Mutating an antibody against a Helicobacter typhlonius protein

The antibody covered a patch of helix, strand and loop where acidic side chains lay beside exposed aromatic ones. The target was a protein listed as phosphatidylinositol-4-phosphate 5-kinase from Helicobacter typhlonius, possibly a single domain of it. All structures were computed, and so was every verdict on whether binding rose, fell or held steady.

Target sequence: MLKKIVNAAMLLSACLFVGYANPLPECEKHQDWINGCVEKEYVYPSGQVSAETPYKDFKKNGVKKEYYESGKLKIETPYENGEENGISKGYYESGKLSYEALWENNEEISYKKYDEQGKLINQRKK

Starting antibody Fv, heavy and light variable domains: VH: QVQLKESGPGLVAPSQSLSITCTVSGFSLTSNGVHWVRQPPGKGLEWLGVIRYDGKTKYNSALMSRLSINRDNSKSQVFLKLNSLQTDDTAIYYCARKSRDRPFAFDYWGQGTLVTVSA VL: DIQMTQSPASLSASVGETVTITCRASENIYFVLAWYQHKQGKSPQLLVYNANNLEEGVPSRFSGSGSGTQFSLKINSLQPEDFGSYYCQHNDGNIATFGGGTKLEIK

Predicted complex (target, then binder):
Amino acid sequence: MLKKIVNAAMLLSACLFVGYANPLPECEKHQDWINGCVEKEYVYPSGQVSAETPYKDFKKNGVKKEYYESGKLKIETPYENGEENGISKGYYESGKLSYEALWENNEEISYKKYDEQGKLINQRKK
Amino acid sequence: QVQLKESGPGLVAPSQSLSITCTVSGFSLTSNGVHWVRQPPGKGLEWLGVIRYDGKTKYNSALMSRLSINRDNSKSQVFLKLNSLQTDDTAIYYCARKSRDRPFAFDYWGQGTLVTVSA
Amino acid sequence: DIQMTQSPASLSASVGETVTITCRASENIYFVLAWYQHKQGKSPQLLVYNANNLEEGVPSRFSGSGSGTQFSLKINSLQPEDFGSYYCQHNDGNIATFGGGTKLEIK
């Protein structure tokens, strides 16, 4: 059985990225916002990047990533054409999954939350 | 709480250089770009330039030969320098923060500082 | 560079009237247009972002519309505190261009 590194939405994005494109530039020029770029945020005193938000046509498009000050991934939020669409994920600083939420066109469809031992501790479905 | 405050010389002679300091608080200069805008008397707002979160600068093409923007992150200060002053450089000078949540707008502005270039 | 053409340059109106200010971009800027109010002696204030989104705390009598190259700011039921200058701006987060401004005077 082939191990999947990411869910279907993330695998499709990663495959398209690897198959066609150089890494996206930072959002510096007008044309970057149109062609595709990443805007970075730095809220930590250490200078560690706190968020990376991909844009295309001046709208969020792709997976927004937010980080702990340690540099470990904290939140992934998929966007299409400015709207949250797909499976968002949150992680504990240990790297263990904290939550999954399915979104369709900015509407939460389902939500699952786990403790640090991986036990489901909350869920809701629309 | 986000604040920006400009401090400038008030009165400067023609052909000299203008230096204005924007002191910021409530955010890091490495997290938000700071823009400079001026308004000459009886005229509209004119964008001058930006120092980005990464320290790169961009300038209004009409002024770029005379204009420089620098910063000191540890002091939370951004510096505007305009060389070879003319009387039409008289204006209120503002610094403004690029919005974090709305990247295509300035959400916080300083109170402005009047600089008069008088022969 | 992108040019922003704003009209009218000045406008006189009475309290209770509805006014409209327009802004034209020299090329397609999608929805990326902001409106600012600038009263004498004060800092500019953001009114509208992304063409039609009202900034928090701005009265609902203000509204923005348009996309592409043609944009408008509408002020319904004009109040005494609304007189001042208004500016459109295209701002890609890095480079900004203001329109020439509209001075709104009360009759």

Numbering runs sequentially along each chain, without an antibody numbering scheme. Antibody residues are marked heavy or light, and the rest belong to the target. At the start, the heavy chain faced Glu26, Glu28, Glu39 and Glu41, while both chains met a hydrophobic cluster of Trp33, Ile34 and Phe58. Each design was built on, and compared with, the best so far, called the working design.

For the variant with heavy F104G and light Y30L, binding was predicted to deteriorate sharply. Heavy Phe104 had packed against Trp33 and Phe58, and light Tyr30 against Ile34 and Phe58. The variant had no reliable pose from which to read new contacts, but removing both rings plausibly left the hydrophobic cluster poorly covered.

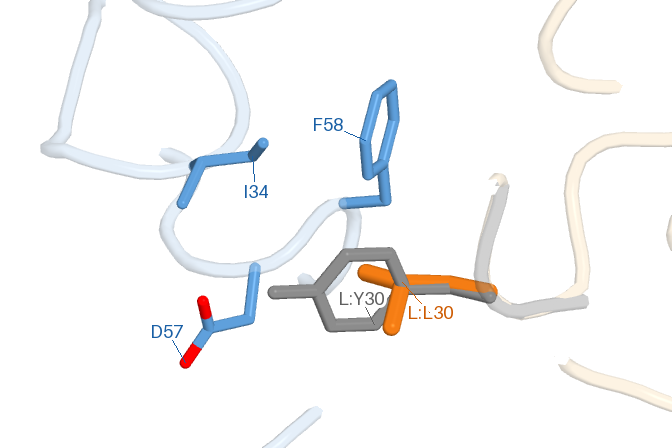
Light Y30L, overlaid on the earlier design's pose near Ile34, Asp57 and Phe58, with the old side chain gray, the new one orange and target residues blue. Only one of the repeated predictions is pictured each time, with dashes for its possible hydrogen bonds; some don't hold up in repeat predictions, and the text doesn't count them.

The predicted effect of light Y30T with light D92E was much weaker binding. Threonine offered little surface to replace the tyrosine on Ile34 and Phe58. Light Asp92 had hydrogen-bonded to Trp33 through its backbone, which glutamate could in principle also do, but the complex was too uncertain to check.

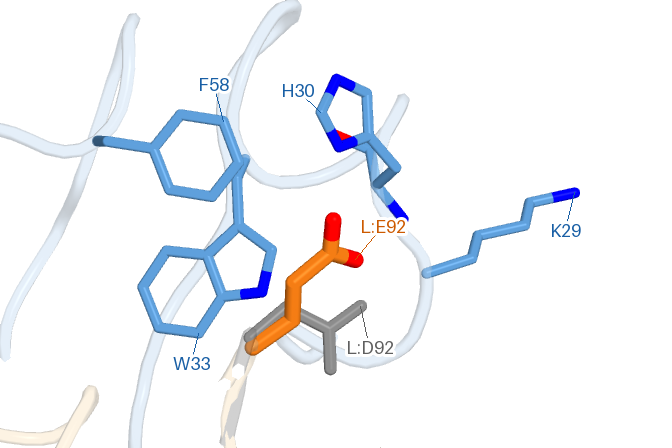
Light D92E near Lys29, His30, Trp33 and Phe58.

The computed outcome for heavy R52Y with heavy Y53W was a large loss. Heavy Arg52 had formed salt bridges with Glu26 and Glu28 and a hydrogen bond to the Cys27 backbone. Heavy Tyr53 had hydrogen-bonded to Glu26 and rested on Lys40 and Tyr42. No dependable pose emerged, and both the lost positive charge and the added bulk were possible causes.

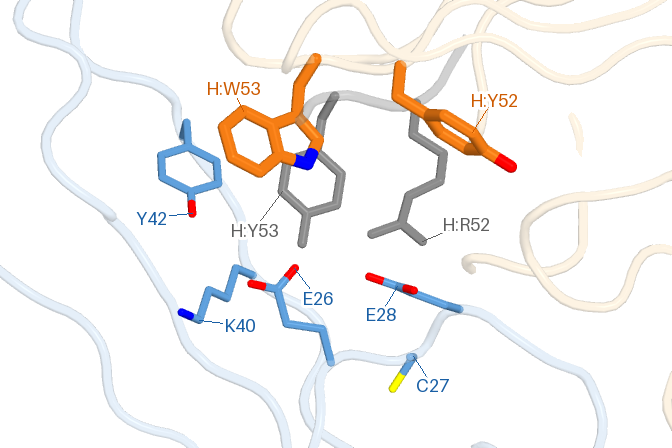
Heavy R52Y and Y53W near Glu26, Cys27, Glu28, Lys40 and Tyr42.

With heavy K98R and heavy A105S, modelled binding improved. Arginine kept the lysine's salt bridge to Glu39, and its broad guanidinium group may have suited the carboxylate better. Heavy residue 105 made no lasting target contact as either alanine or serine, and heavy Arg52 lost its bridge to Glu28, so the contacts did not clearly explain the gain. Both mutations entered the working design.

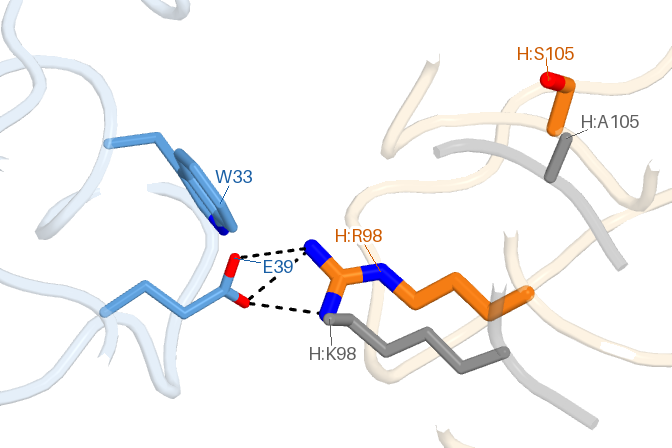
Heavy K98R and A105S with Trp33 and Glu39.

Light Y30A with light D92G was expected to make binding much weaker. In the working design, light Tyr30 lay against Ile34, Asp57 and Phe58, whereas alanine only grazed Phe58. Glycine at light 92 also just brushed Phe58, and the backbone hydrogen bond to Trp33 was gone. Both mutations had loosened contact with the same cluster.

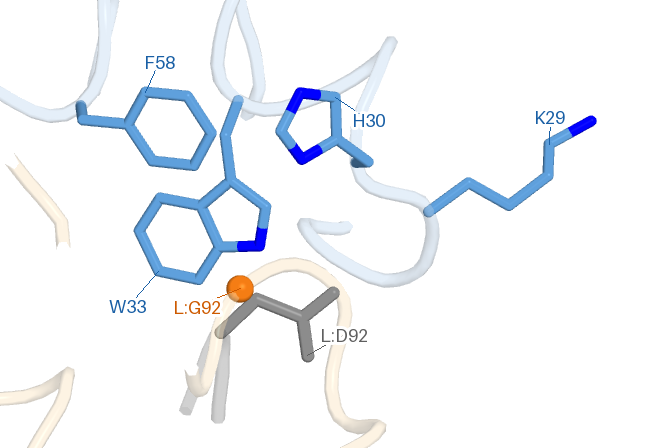
Light D92G beside Lys29, His30, Trp33 and Phe58.

For heavy Y53W with light I29H, the computed outcome was a steep loss. Heavy Tyr53 had by now settled against Glu39, Lys40 and Tyr42, hydrogen-bonding to the Lys40 backbone, while light Ile29 had no stable target contact. The variant could not be placed with confidence. Tryptophan may have been too large, or histidine may have disturbed the loop carrying light Tyr30.

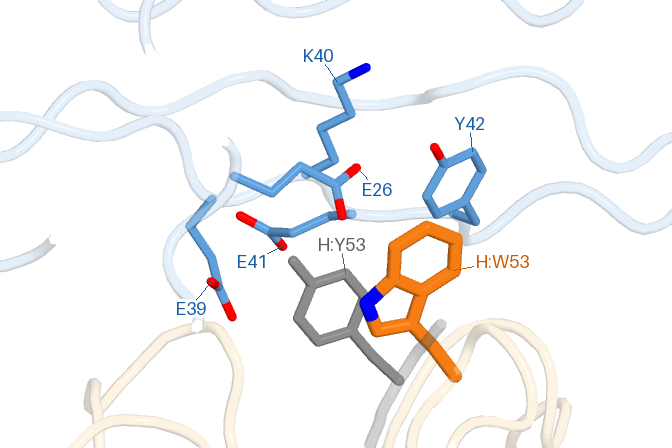
Heavy Y53W near Glu39, Lys40, Glu41 and Tyr42.

For the variant with heavy T30I and heavy P103K, predicted binding fell a long way. Heavy Thr30 had packed on Tyr42 and hydrogen-bonded to its backbone, while heavy Pro103 only skimmed Tyr55. No trustworthy pose was found. Isoleucine lacks threonine's hydroxyl, and replacing proline could have relaxed heavy CDR3, the loop that presented heavy Phe104.

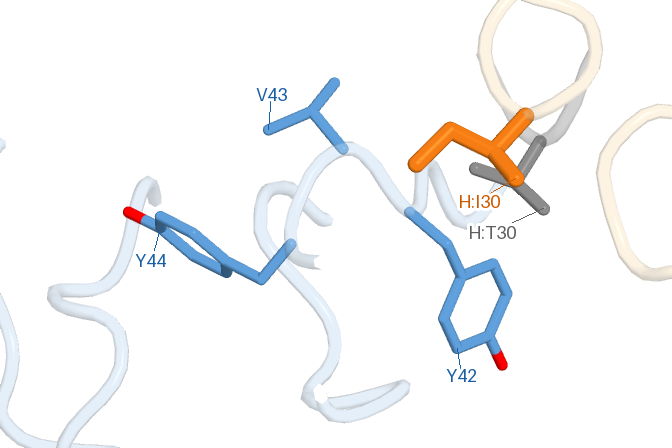
Heavy T30I near Tyr42, Val43 and Tyr44.

The modelled effect of heavy Y53F with light Y30N was weaker binding. Phenylalanine preserved the packing on Glu39, Lys40 and Tyr42 but lost the hydrogen bond to the Lys40 backbone. Asparagine left Ile34 and made only glancing contact with Asp57 and Phe58. A new salt bridge from heavy Lys56 to Glu26 apparently did not compensate.

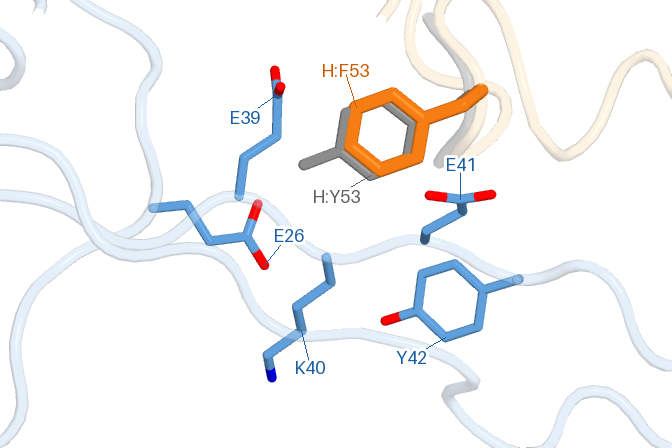
Heavy Y53F near Glu39, Lys40, Glu41 and Tyr42.

The predicted outcome for heavy S31G with light Y30R was a wash. Heavy Ser31 had only brushed Glu41, Tyr42 and Val43, and glycine still brushed Tyr42. Arginine at light 30 gave up Phe58 but packed on Ile34 and formed a salt bridge with Asp57. Its long stem and charged tip may together have stood in for the ring. The working design stayed as it was.

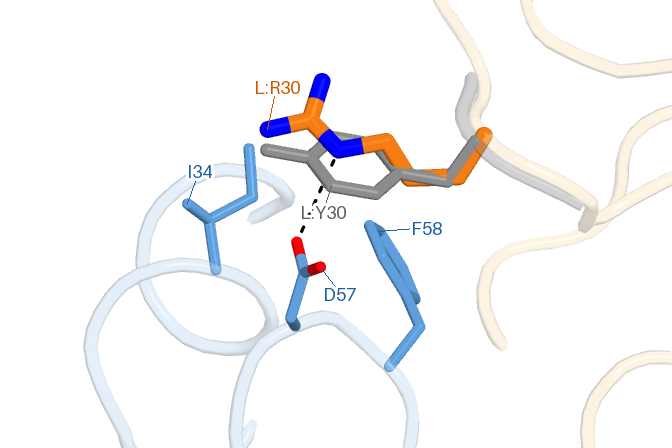
Light Y30R with Ile34, Asp57 and Phe58.

With heavy S31N and heavy R98H, binding was expected to deteriorate. Asparagine gained packing on Val43, but histidine, shorter than arginine and mostly uncharged, lost the salt bridge to Glu39. Heavy Arg52 and Tyr53 picked up Glu39 while losing their respective contacts with the Cys27 backbone and Tyr42, and heavy Lys56 reached Glu26. This rearrangement seemed a poor substitute for a positive charge at heavy 98.

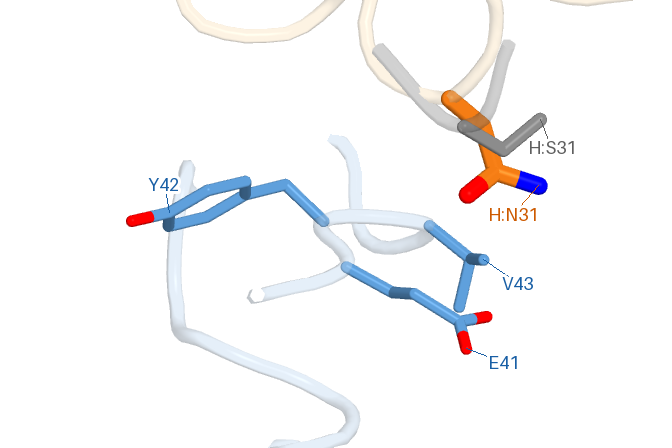
Heavy S31N near Glu41, Tyr42 and Val43.

The predicted effect of heavy Y53L with heavy K58R was stronger binding. Leucine gave up the tyrosine's contacts with Glu39 and Lys40 and packed on Glu41 and Tyr42. Heavy Lys58 had scarcely reached Glu28, but arginine formed a salt bridge there. Heavy Arg52 regained Glu28 while releasing the Cys27 backbone, and His30 acquired packing from light Ile2 and a hydrogen bond from the backbone of light Asn28. Better charge pairing and a slight reseating may both have helped, though neither mutation was tested alone. Both were carried into the working design.

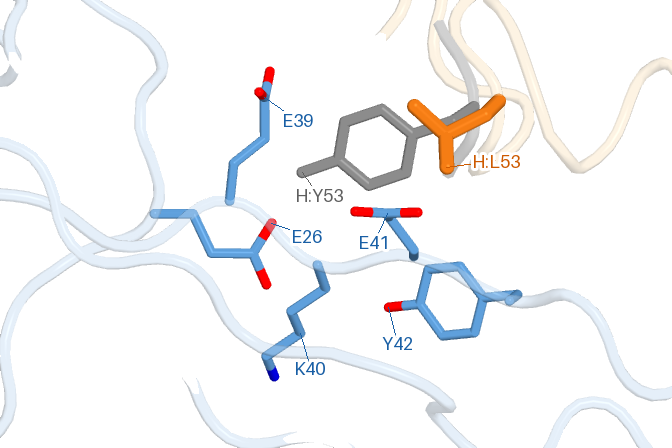
Heavy Y53L near Glu39, Lys40, Glu41 and Tyr42.

For heavy S99T with light N91L, the computed outcome was a loss. Neither position held a steady target contact before or after, so the effect was presumably indirect. Heavy Pro103 gained packing on Trp33, but light Asn28 lost its hydrogen bond to His30, light Asp92 its packing on Trp33, and light Asn94 its packing on Glu28.

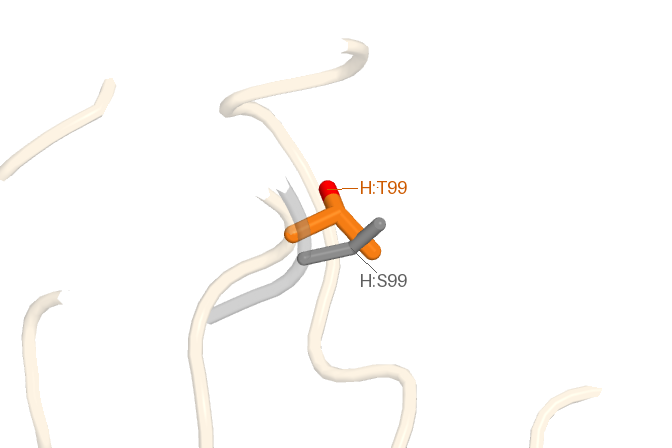
Heavy S99T, with no target residue close enough to be drawn.

For the variant with heavy L53G and heavy R58P, modelled binding weakened. Glycine had no side chain to lay on Glu41 and Tyr42, and proline had no charge to offer Glu28. Heavy Arg52 also lost its bridges to Glu26 and Glu28, and light Asp92 its packing on Trp33. These backbone-altering residues may have unsettled heavy CDR2 as a whole.

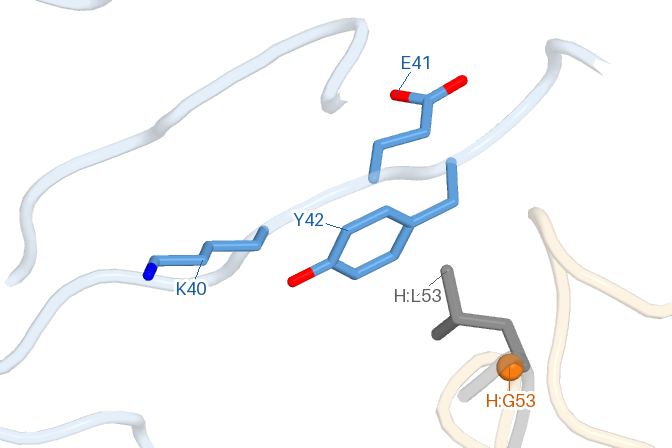
Heavy L53G near Lys40, Glu41 and Tyr42.

Heavy R100I with light D92G was expected to make binding far weaker. Heavy Arg100 had both packed against Glu41 and formed a salt bridge with it, whereas the shorter, neutral isoleucine hardly met it. Glycine at light 92 kept the backbone hydrogen bond to Trp33 but lost the packing, which suggested that this bond was not all the position supplied.

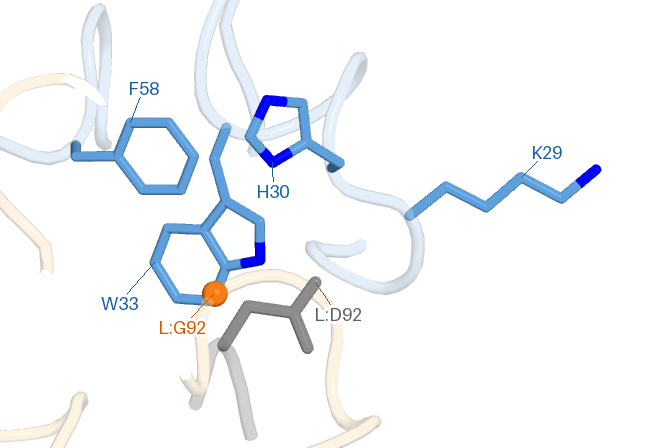
Light D92G alongside Lys29, His30, Trp33 and Phe58.

The predicted outcome for heavy R100I with light N91L was a loss. Isoleucine again forfeited the salt bridge to Glu41, and leucine at light 91 made no lasting contact. As in the earlier design carrying light N91L, light Asn28 lost its bond to His30 and light Asp92 its packing on Trp33. The repetition hinted that light Asn91 helped position the contacting loops.

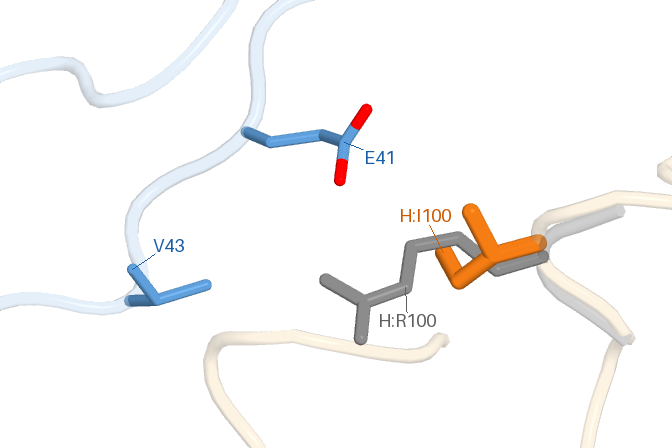
Heavy R100I near Glu41 and Val43.

The best design overall carried heavy Y53L, K58R, K98R and A105S, with the light chain unchanged. It was predicted to bind far better than the starting antibody, with moderate confidence in the modelled interface.

Final sequence: VH: QVQLKESGPGLVAPSQSLSITCTVSGFSLTSNGVHWVRQPPGKGLEWLGVIRLDGKTRYNSALMSRLSINRDNSKSQVFLKLNSLQTDDTAIYYCARRSRDRPFSFDYWGQGTLVTVSA VL: DIQMTQSPASLSASVGETVTITCRASENIYFVLAWYQHKQGKSPQLLVYNANNLEEGVPSRFSGSGSGTQFSLKINSLQPEDFGSYYCQHNDGNIATFGGGTKLEIK

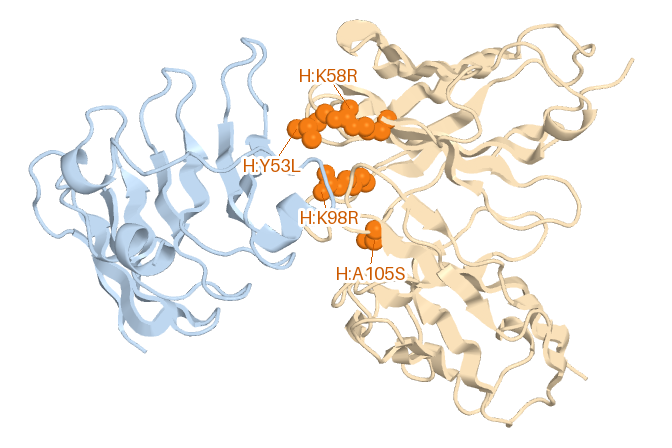
The final complex, with the target pale blue, the antibody pale orange and the side chains that differ from the start as orange spheres.

Because mutations came in pairs, the lessons for single positions remained inferences. On the acidic surface, the predictions favored long, positive side chains: heavy Arg52 at Glu26 and Glu28, heavy Lys56 and Arg58 at Glu28, heavy Arg98 at Glu39 and heavy Arg100 at Glu41. Near Tyr42, they favored keeping heavy Thr30 for its hydrogen bond and placing a medium-sized hydrophobic residue, leucine, at heavy 53.

On Trp33, Ile34 and Phe58, the predictions favored broad packing from heavy Phe104 and light Tyr30, supported by light Phe31, Val32 and Asp92. Light 30 appeared to need reach, since arginine was the only replacement found in a design that held level. The changes to avoid, judging by the predicted losses, were neutralizing the arginines that faced glutamates, shortening light 30, putting tryptophan or glycine at heavy 53, and replacing light Asp92 or the seemingly supportive light Asn91.